Reshaping an antibody against Helicobacter pylori RNA polymerase subunit omega

The target is the omega subunit of DNA-directed RNA polymerase from Helicobacter pylori: MKKERTESLVAQALKNIGNDRYMLDNLVFARVKQLNAGAKTLVNMDPKRHKLVDIAIREIAEGKIDIDRIDERN

The starting antibody Fv, with its heavy chain (HC) and light chain (LC) each numbered sequentially, is: VH: QITLKESGPTLVKPTQTLTLTCSFSGFSPNLLLVLDGWIRQPPGKALEWLALIFSHGEKFHTTSLKTRLTISKDTSKNQVVLTMTNMDPVDTATYYCARHHLDLDDGLETMGIWGQGTTVTVSS VL: ELVLTQPPSVSAAPGQKVTISCSGSSSNFDRYLISWYQQLPGTAPKLLIYDNDERPSGIPDRFSGSKSGTSATLGITGLQTGDEADYYCGTLDYSSVSVVFGGGTELTVL

All structures and binding effects described here are computed predictions, and none has been measured in a laboratory.

Is the LC Y32S/Y94H variant a weaker or stronger partner for the target? Weaker, the prediction says. In the starting design, LC Tyr94 in CDR-L3 rests against the target's Val32 and Asn36, while LC Tyr32 in CDR-L1 only grazes that asparagine. With both tyrosines replaced, the antibody cannot be placed reliably on the target, and neither mutation can be blamed alone.

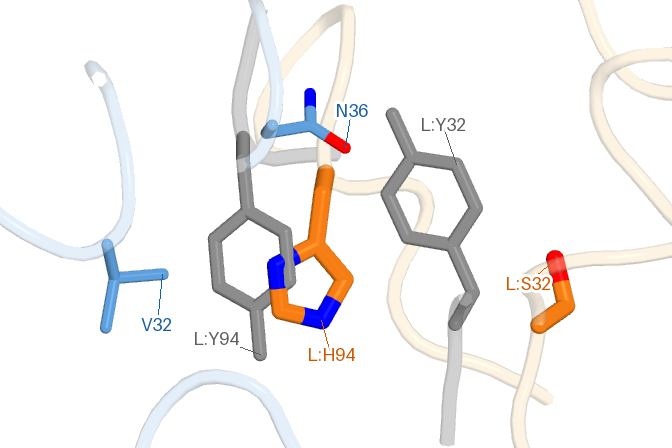
LC Y32S/Y94H beside target Val32 and Asn36, with old side chains in gray, new ones in orange and target residues in blue. Only one of the repeated predictions is pictured each time, with dashes for its possible hydrogen bonds; some don't hold up in repeat predictions, and the text doesn't count them.

Would you keep the LC Y94T variant or drop it? Drop it; predicted binding suffers. This time only the tyrosine lying against target Val32 and Asn36 changes, and again no dependable bound structure emerges. Threonine retains a hydroxyl but has no ring, which suggests that this stretch of target helix needs a broad side chain to cover it.

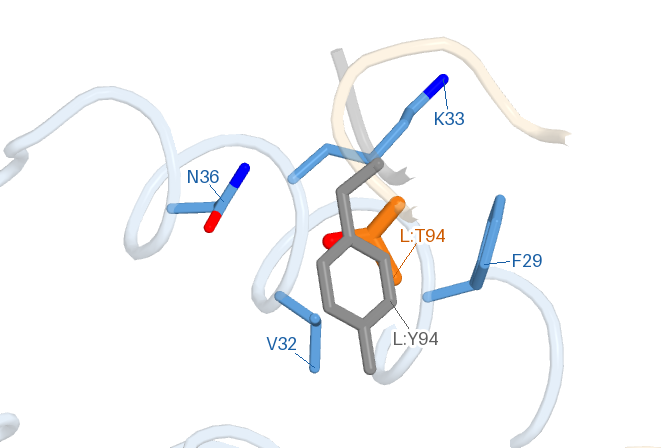
LC Y94T with target Phe29, Val32, Lys33 and Asn36.

True or false: HC L33R would boost the antibody's affinity for the target? False; computed affinity goes down. HC Leu33 in CDR-H1 hydrogen bonds through its backbone to target Asp25 and nestles against Asp25, Val28 and Val53. The arginine variant's binding geometry is uncertain, but a long, charged side chain is plausibly a poor fit beside those valines.

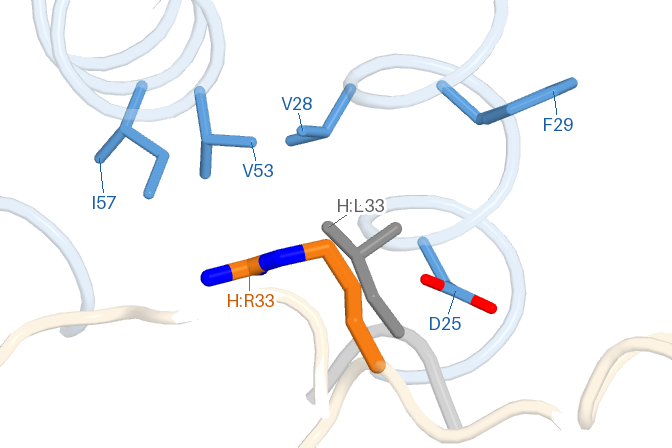
HC L33R among target Asp25, Val28, Phe29, Val53 and Ile57.

What verdict would you give LC Y32D/Y94H? Unfavourable; modelled binding goes down. Aspartate at LC position 32 fails, as serine did, to yield a trustworthy complex alongside LC His94. Losing the tyrosine that covers target Val32 and Asn36 is the likely common cause. The starting design remains the running best.

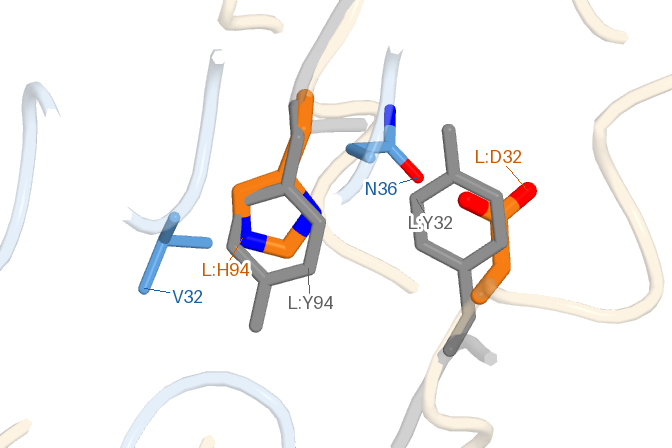
LC Y32D/Y94H near target Val32 and Asn36.

Does HC F54H/L102Y raise, lower or preserve binding? It raises predicted binding, making this variant the running best. In CDR-H2, HC Phe54 leans on target Phe29; histidine keeps that contact and adds packing and a hydrogen bond with target Asp25. In CDR-H3, HC Leu102 hardly reaches target Ile57, whereas tyrosine lies against Val53 and Ile57 and hydrogen bonds to Asp54.

Nearby, HC Leu35 picks up target Phe29, and HC Leu33 loses its packing against Asp25. Both new side chains combine a ring with a donor suited to a target carboxylate, but they arrive together, so the credit cannot be divided.

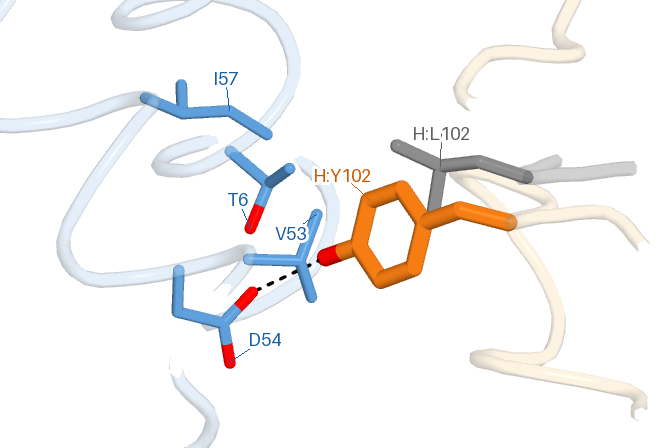
HC L102Y with target Thr6, Val53, Asp54 and Ile57.

Does HC L33H make a weaker or stronger partner? Weaker, according to the calculation. Histidine preserves the backbone hydrogen bond to target Asp25 and leucine's contacts with Val28 and Phe29, but touches Val32 in place of Val53. HC Leu108 takes up target Val53, while HC His54 loses its hydrogen bond to Asp25. A bulky polar ring may sit awkwardly in this greasy patch and unsettle its neighbours.

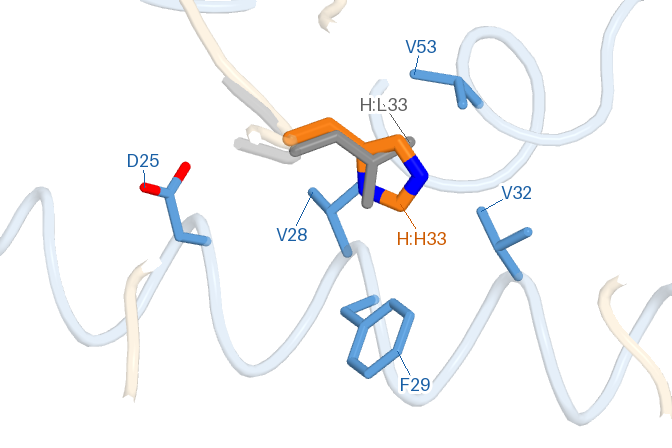
HC L33H among target Asp25, Val28, Phe29, Val32 and Val53.

Would you keep HC Y102K or drop it? Either way; expected binding hardly shifts. Lysine still touches target Val53 and turns the hydrogen bond with Asp54 into a salt bridge. It also gives up target Ile57 and brings its positive charge close to Lys51. The gains and losses may cancel, and tyrosine stays.

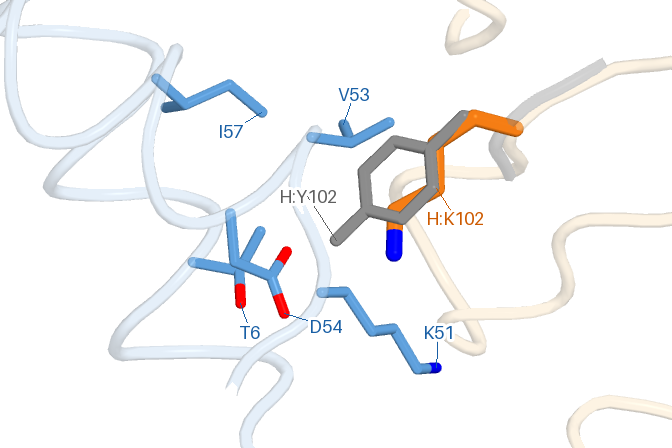
HC Y102K near target Lys51, Val53, Asp54 and Ile57.

True or false: HC H56N would boost affinity? True, predicted affinity goes up. HC His56 in CDR-H2 simply rests on target Asn26, while asparagine keeps that contact and adds a hydrogen bond. Amides can both donate and accept, and the smaller side chain probably lines up better with its partner. The mutation joins the running best.

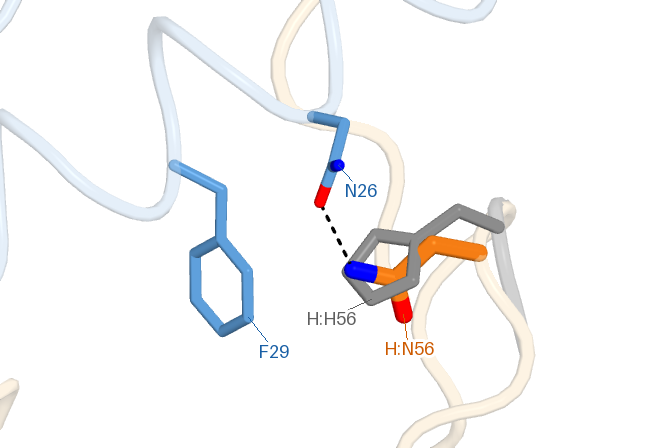
HC H56N beside target Asn26 and Phe29.

What verdict would you give HC F60Y? Neutral; computed binding is about flat. Either ring at this CDR-H2 position sits against target Phe29, and tyrosine adds a hydrogen bond to target Lys33. A bond to a flexible lysine may be worth little more than the bonds to water it replaces. The running best keeps phenylalanine.

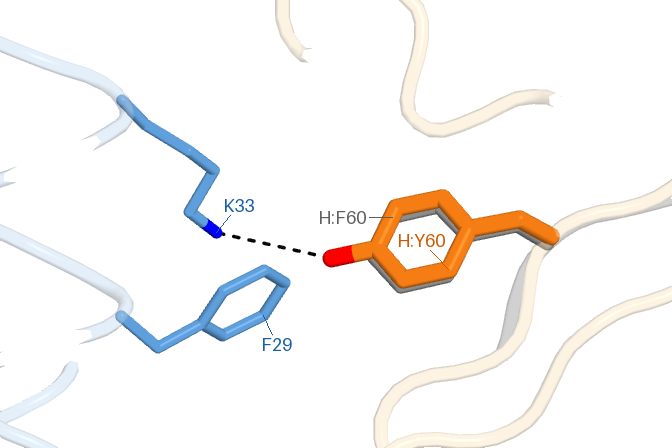
HC F60Y with target Phe29 and Lys33.

Does HC H54Y/LC L33I raise, lower or preserve binding? It raises binding in the model, and both mutations are carried forward. HC Tyr54 keeps histidine's contact with target Phe29 and its hydrogen bond to the Asp25 side chain, and now bonds to the Asp25 backbone too. LC Ile33 in CDR-L1 touches target Lys51 just as leucine does.

The gain comes despite losing the hydrogen bond from HC Ser55 to target Asp25 and a salt bridge from HC Asp105 to target Lys3. Tyrosine's longer reach is a tempting explanation, though this pair does not isolate it.

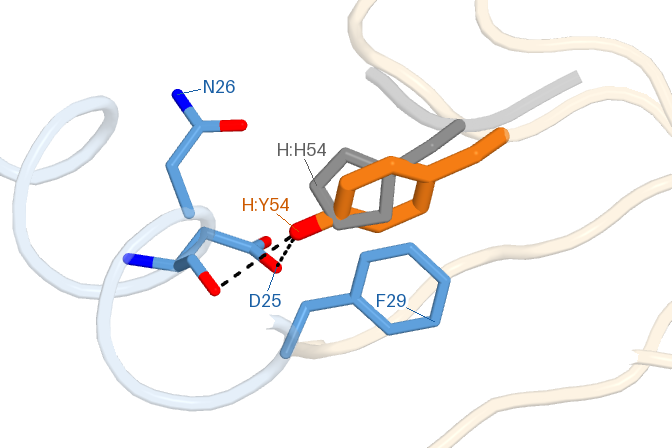
HC H54Y beside target Asp25, Asn26 and Phe29.

Is the LC V97I variant a weaker or stronger partner? Apparently neither, going by the prediction. LC Val97 in CDR-L3 contacts target Phe29, and isoleucine's extra carbon extends the contact to Lys33. That added surface seems too modest to matter, so valine stays.

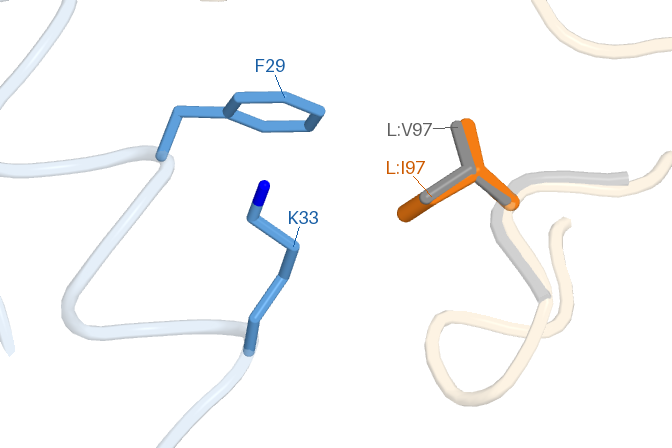
LC V97I with target Phe29 and Lys33.

Would you keep HC Y54V or drop it? Drop it; predicted binding suffers badly. Valine still touches target Phe29, but its side chain cannot make tyrosine's hydrogen bonds to Asp25, and HC Phe60 loses its own contact with Phe29. This single mutation suggests that the position needs both reach and a polar tip, with the ring perhaps also supporting neighbouring side chains.

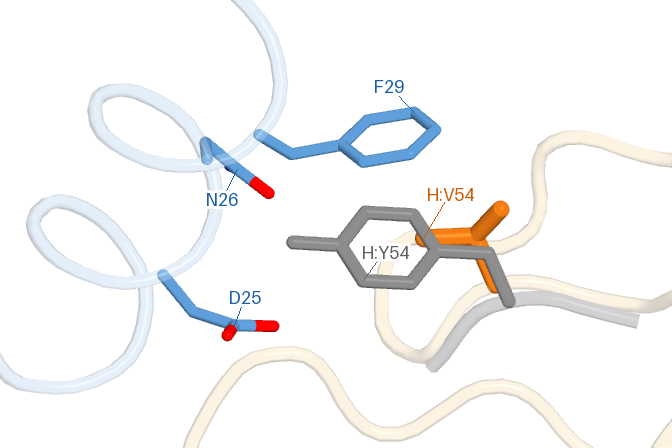
HC Y54V near target Asp25, Asn26 and Phe29.

True or false: LC R31E/D51L would boost affinity? False; modelled affinity falls sharply. LC Arg31 in CDR-L1 hydrogen bonds to the backbone of target Leu35, whereas glutamate only brushes Asn36 and Lys48. LC Asp51 in CDR-L2 forms salt bridges with target Lys2 and Lys51, whereas leucine finds no lasting contact. Stripping polar attachments from both loops at once probably explains the drop, although each mutation's share is unknown.

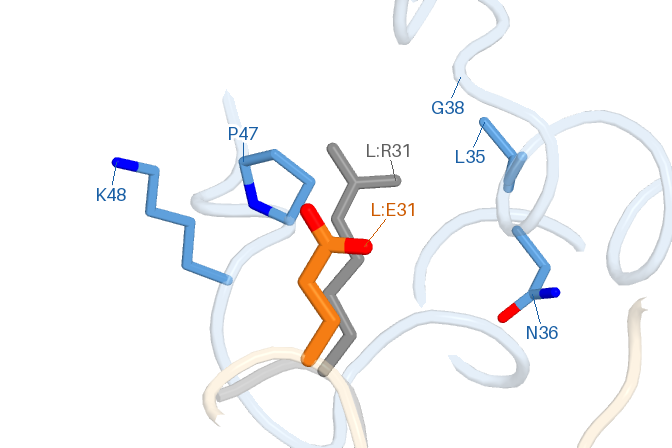
LC R31E near target Leu35, Asn36, Gly38, Pro47 and Lys48.

What verdict would you give HC L33T/LC D51T? Neutral; predicted binding is roughly level, and neither mutation is adopted. HC Thr33 retains the backbone hydrogen bond to target Asp25 but sheds leucine's contacts with Val28, Phe29 and Val53. LC Thr51 still touches target Lys51, without aspartate's salt bridges.

Elsewhere, HC Leu32 gains target Val28, HC Tyr102 settles against target Asp54, and HC Asn56 loses its bond to target Asn26. The contacts do not readily explain why so many losses cost so little.

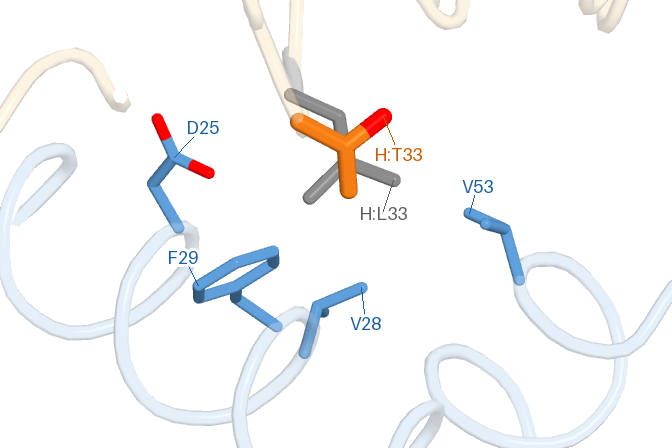
HC L33T among target Asp25, Val28, Phe29 and Val53.

Does LC Y94W raise, lower or preserve binding? It is expected to preserve it. Tryptophan covers target Val32 and Asn36 as tyrosine does, and also reaches Phe29. Set beside the threonine and histidine variants, this suggests that a large aromatic face matters more than the hydroxyl. Tyrosine stays in the running best.

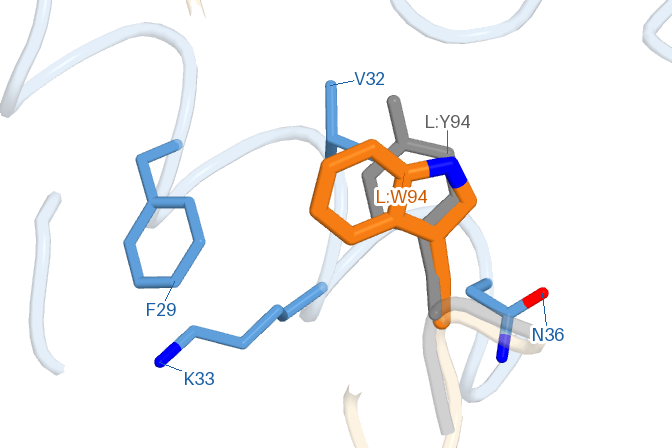
LC Y94W with target Phe29, Val32, Lys33 and Asn36.

Is the HC L108A variant a weaker or stronger partner? Stronger, by the prediction, and it becomes the running best. Neither leucine nor alanine at this CDR-H3 position does more than skim target Lys51. The changes appear along the loop, where HC Asp106 gains contact with target Lys3 and HC Glu109 forms a salt bridge with target Lys51. Trimming the side chain may let the loop bring its acidic residues closer to those lysines.

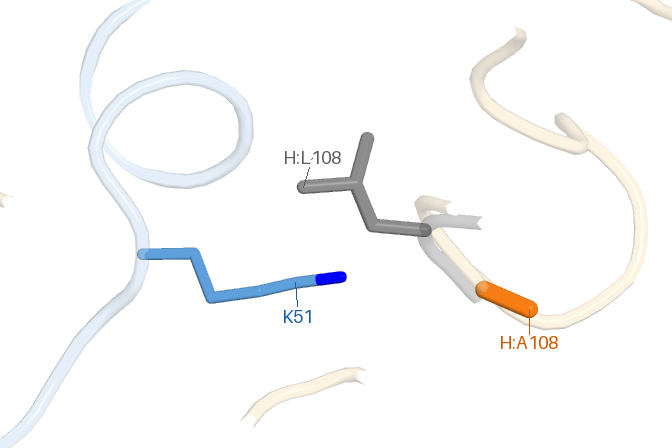
HC L108A beside target Lys51.

Would you keep HC Y102V or drop it? Either way; computed binding barely moves. Valine holds on to target Val53 but loses Ile57 and the hydrogen bond to Asp54. HC Leu32 also parts from target Leu24, and HC Leu33 and LC Tyr94 from target Val53. These losses leave the level outcome unexplained, though the lysine variant likewise points to a tolerant position. Tyrosine is retained.

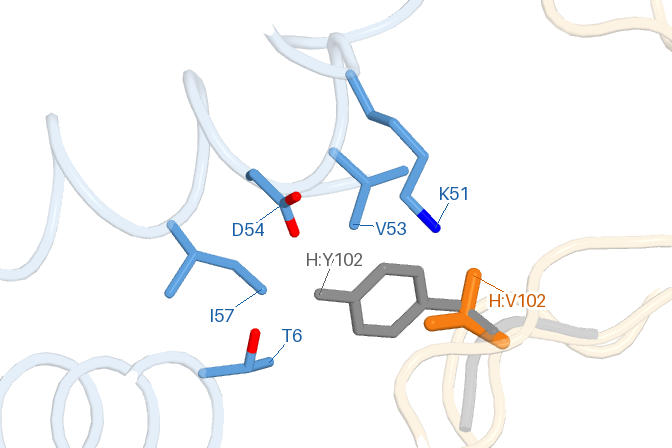
HC Y102V near target Lys51, Val53, Asp54 and Ile57.

True or false: LC R31Y would boost affinity? False; predicted affinity stays about level. In the running best, LC Arg31 hydrogen bonds to the backbone of target Leu35 and Ala39 and lies along Gly38, Pro47 and Leu52. Tyrosine forgoes those bonds and rests on target Asn36, Pro47 and Leu52, while HC Leu32 gains target Val28. Ring packing may make up for the polar contacts, and arginine stays.

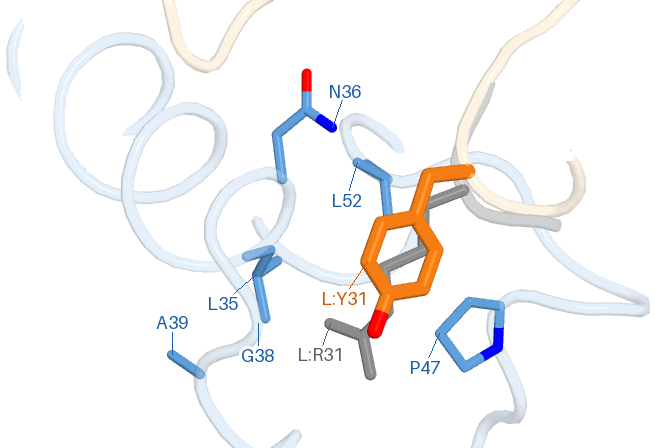
LC R31Y with target Leu35, Asn36, Gly38, Ala39, Pro47 and Leu52.

The best design overall carries HC F54Y/H56N/L102Y/L108A and LC L33I, and is predicted to bind far better than the start. Its sequence is: VH: QITLKESGPTLVKPTQTLTLTCSFSGFSPNLLLVLDGWIRQPPGKALEWLALIYSNGEKFHTTSLKTRLTISKDTSKNQVVLTMTNMDPVDTATYYCARHHYDLDDGAETMGIWGQGTTVTVSS VL: ELVLTQPPSVSAAPGQKVTISCSGSSSNFDRYIISWYQQLPGTAPKLLIYDNDERPSGIPDRFSGSKSGTSATLGITGLQTGDEADYYCGTLDYSSVSVVFGGGTELTVL

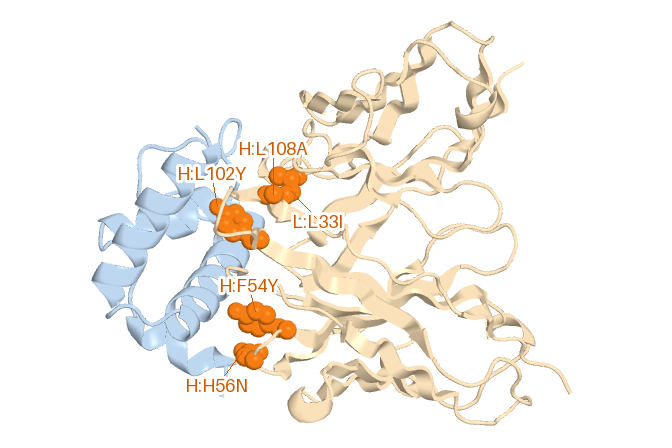
The whole final complex, with the target in pale blue, the antibody in pale orange and side chains that differ from the start as orange spheres.

So what does this target want? The predictions favour a binder that covers the target's helical face from Asp25 to Asn36, combining nonpolar packing with well-placed hydrogen bonds. The clearest preference is at HC position 54, where tyrosine bonds to target Asp25 while lying against Phe29. Asparagine at HC position 56 suits target Asn26, and a large aromatic at LC position 94, tyrosine or tryptophan, covers target Val32 and Asn36. Near target Lys51, the predictions favour a small alanine at HC position 108, apparently because it helps neighbouring acidic residues engage.

Other positions allow more choice. HC position 102 accepts tyrosine, lysine or valine, all touching target Val53, and LC position 31 accepts arginine or tyrosine. Extra contact with target Lys33 from HC position 60 or LC position 97 brings no clear predicted benefit.

The predictions argue against short side chains at HC position 54 and LC position 94, and against bulky polar ones at HC position 33, where leucine fits and threonine is tolerated in the pairing tried. They also strongly disfavour combining glutamate at LC position 31 with leucine at LC position 51, beside the target's lysine-rich surface.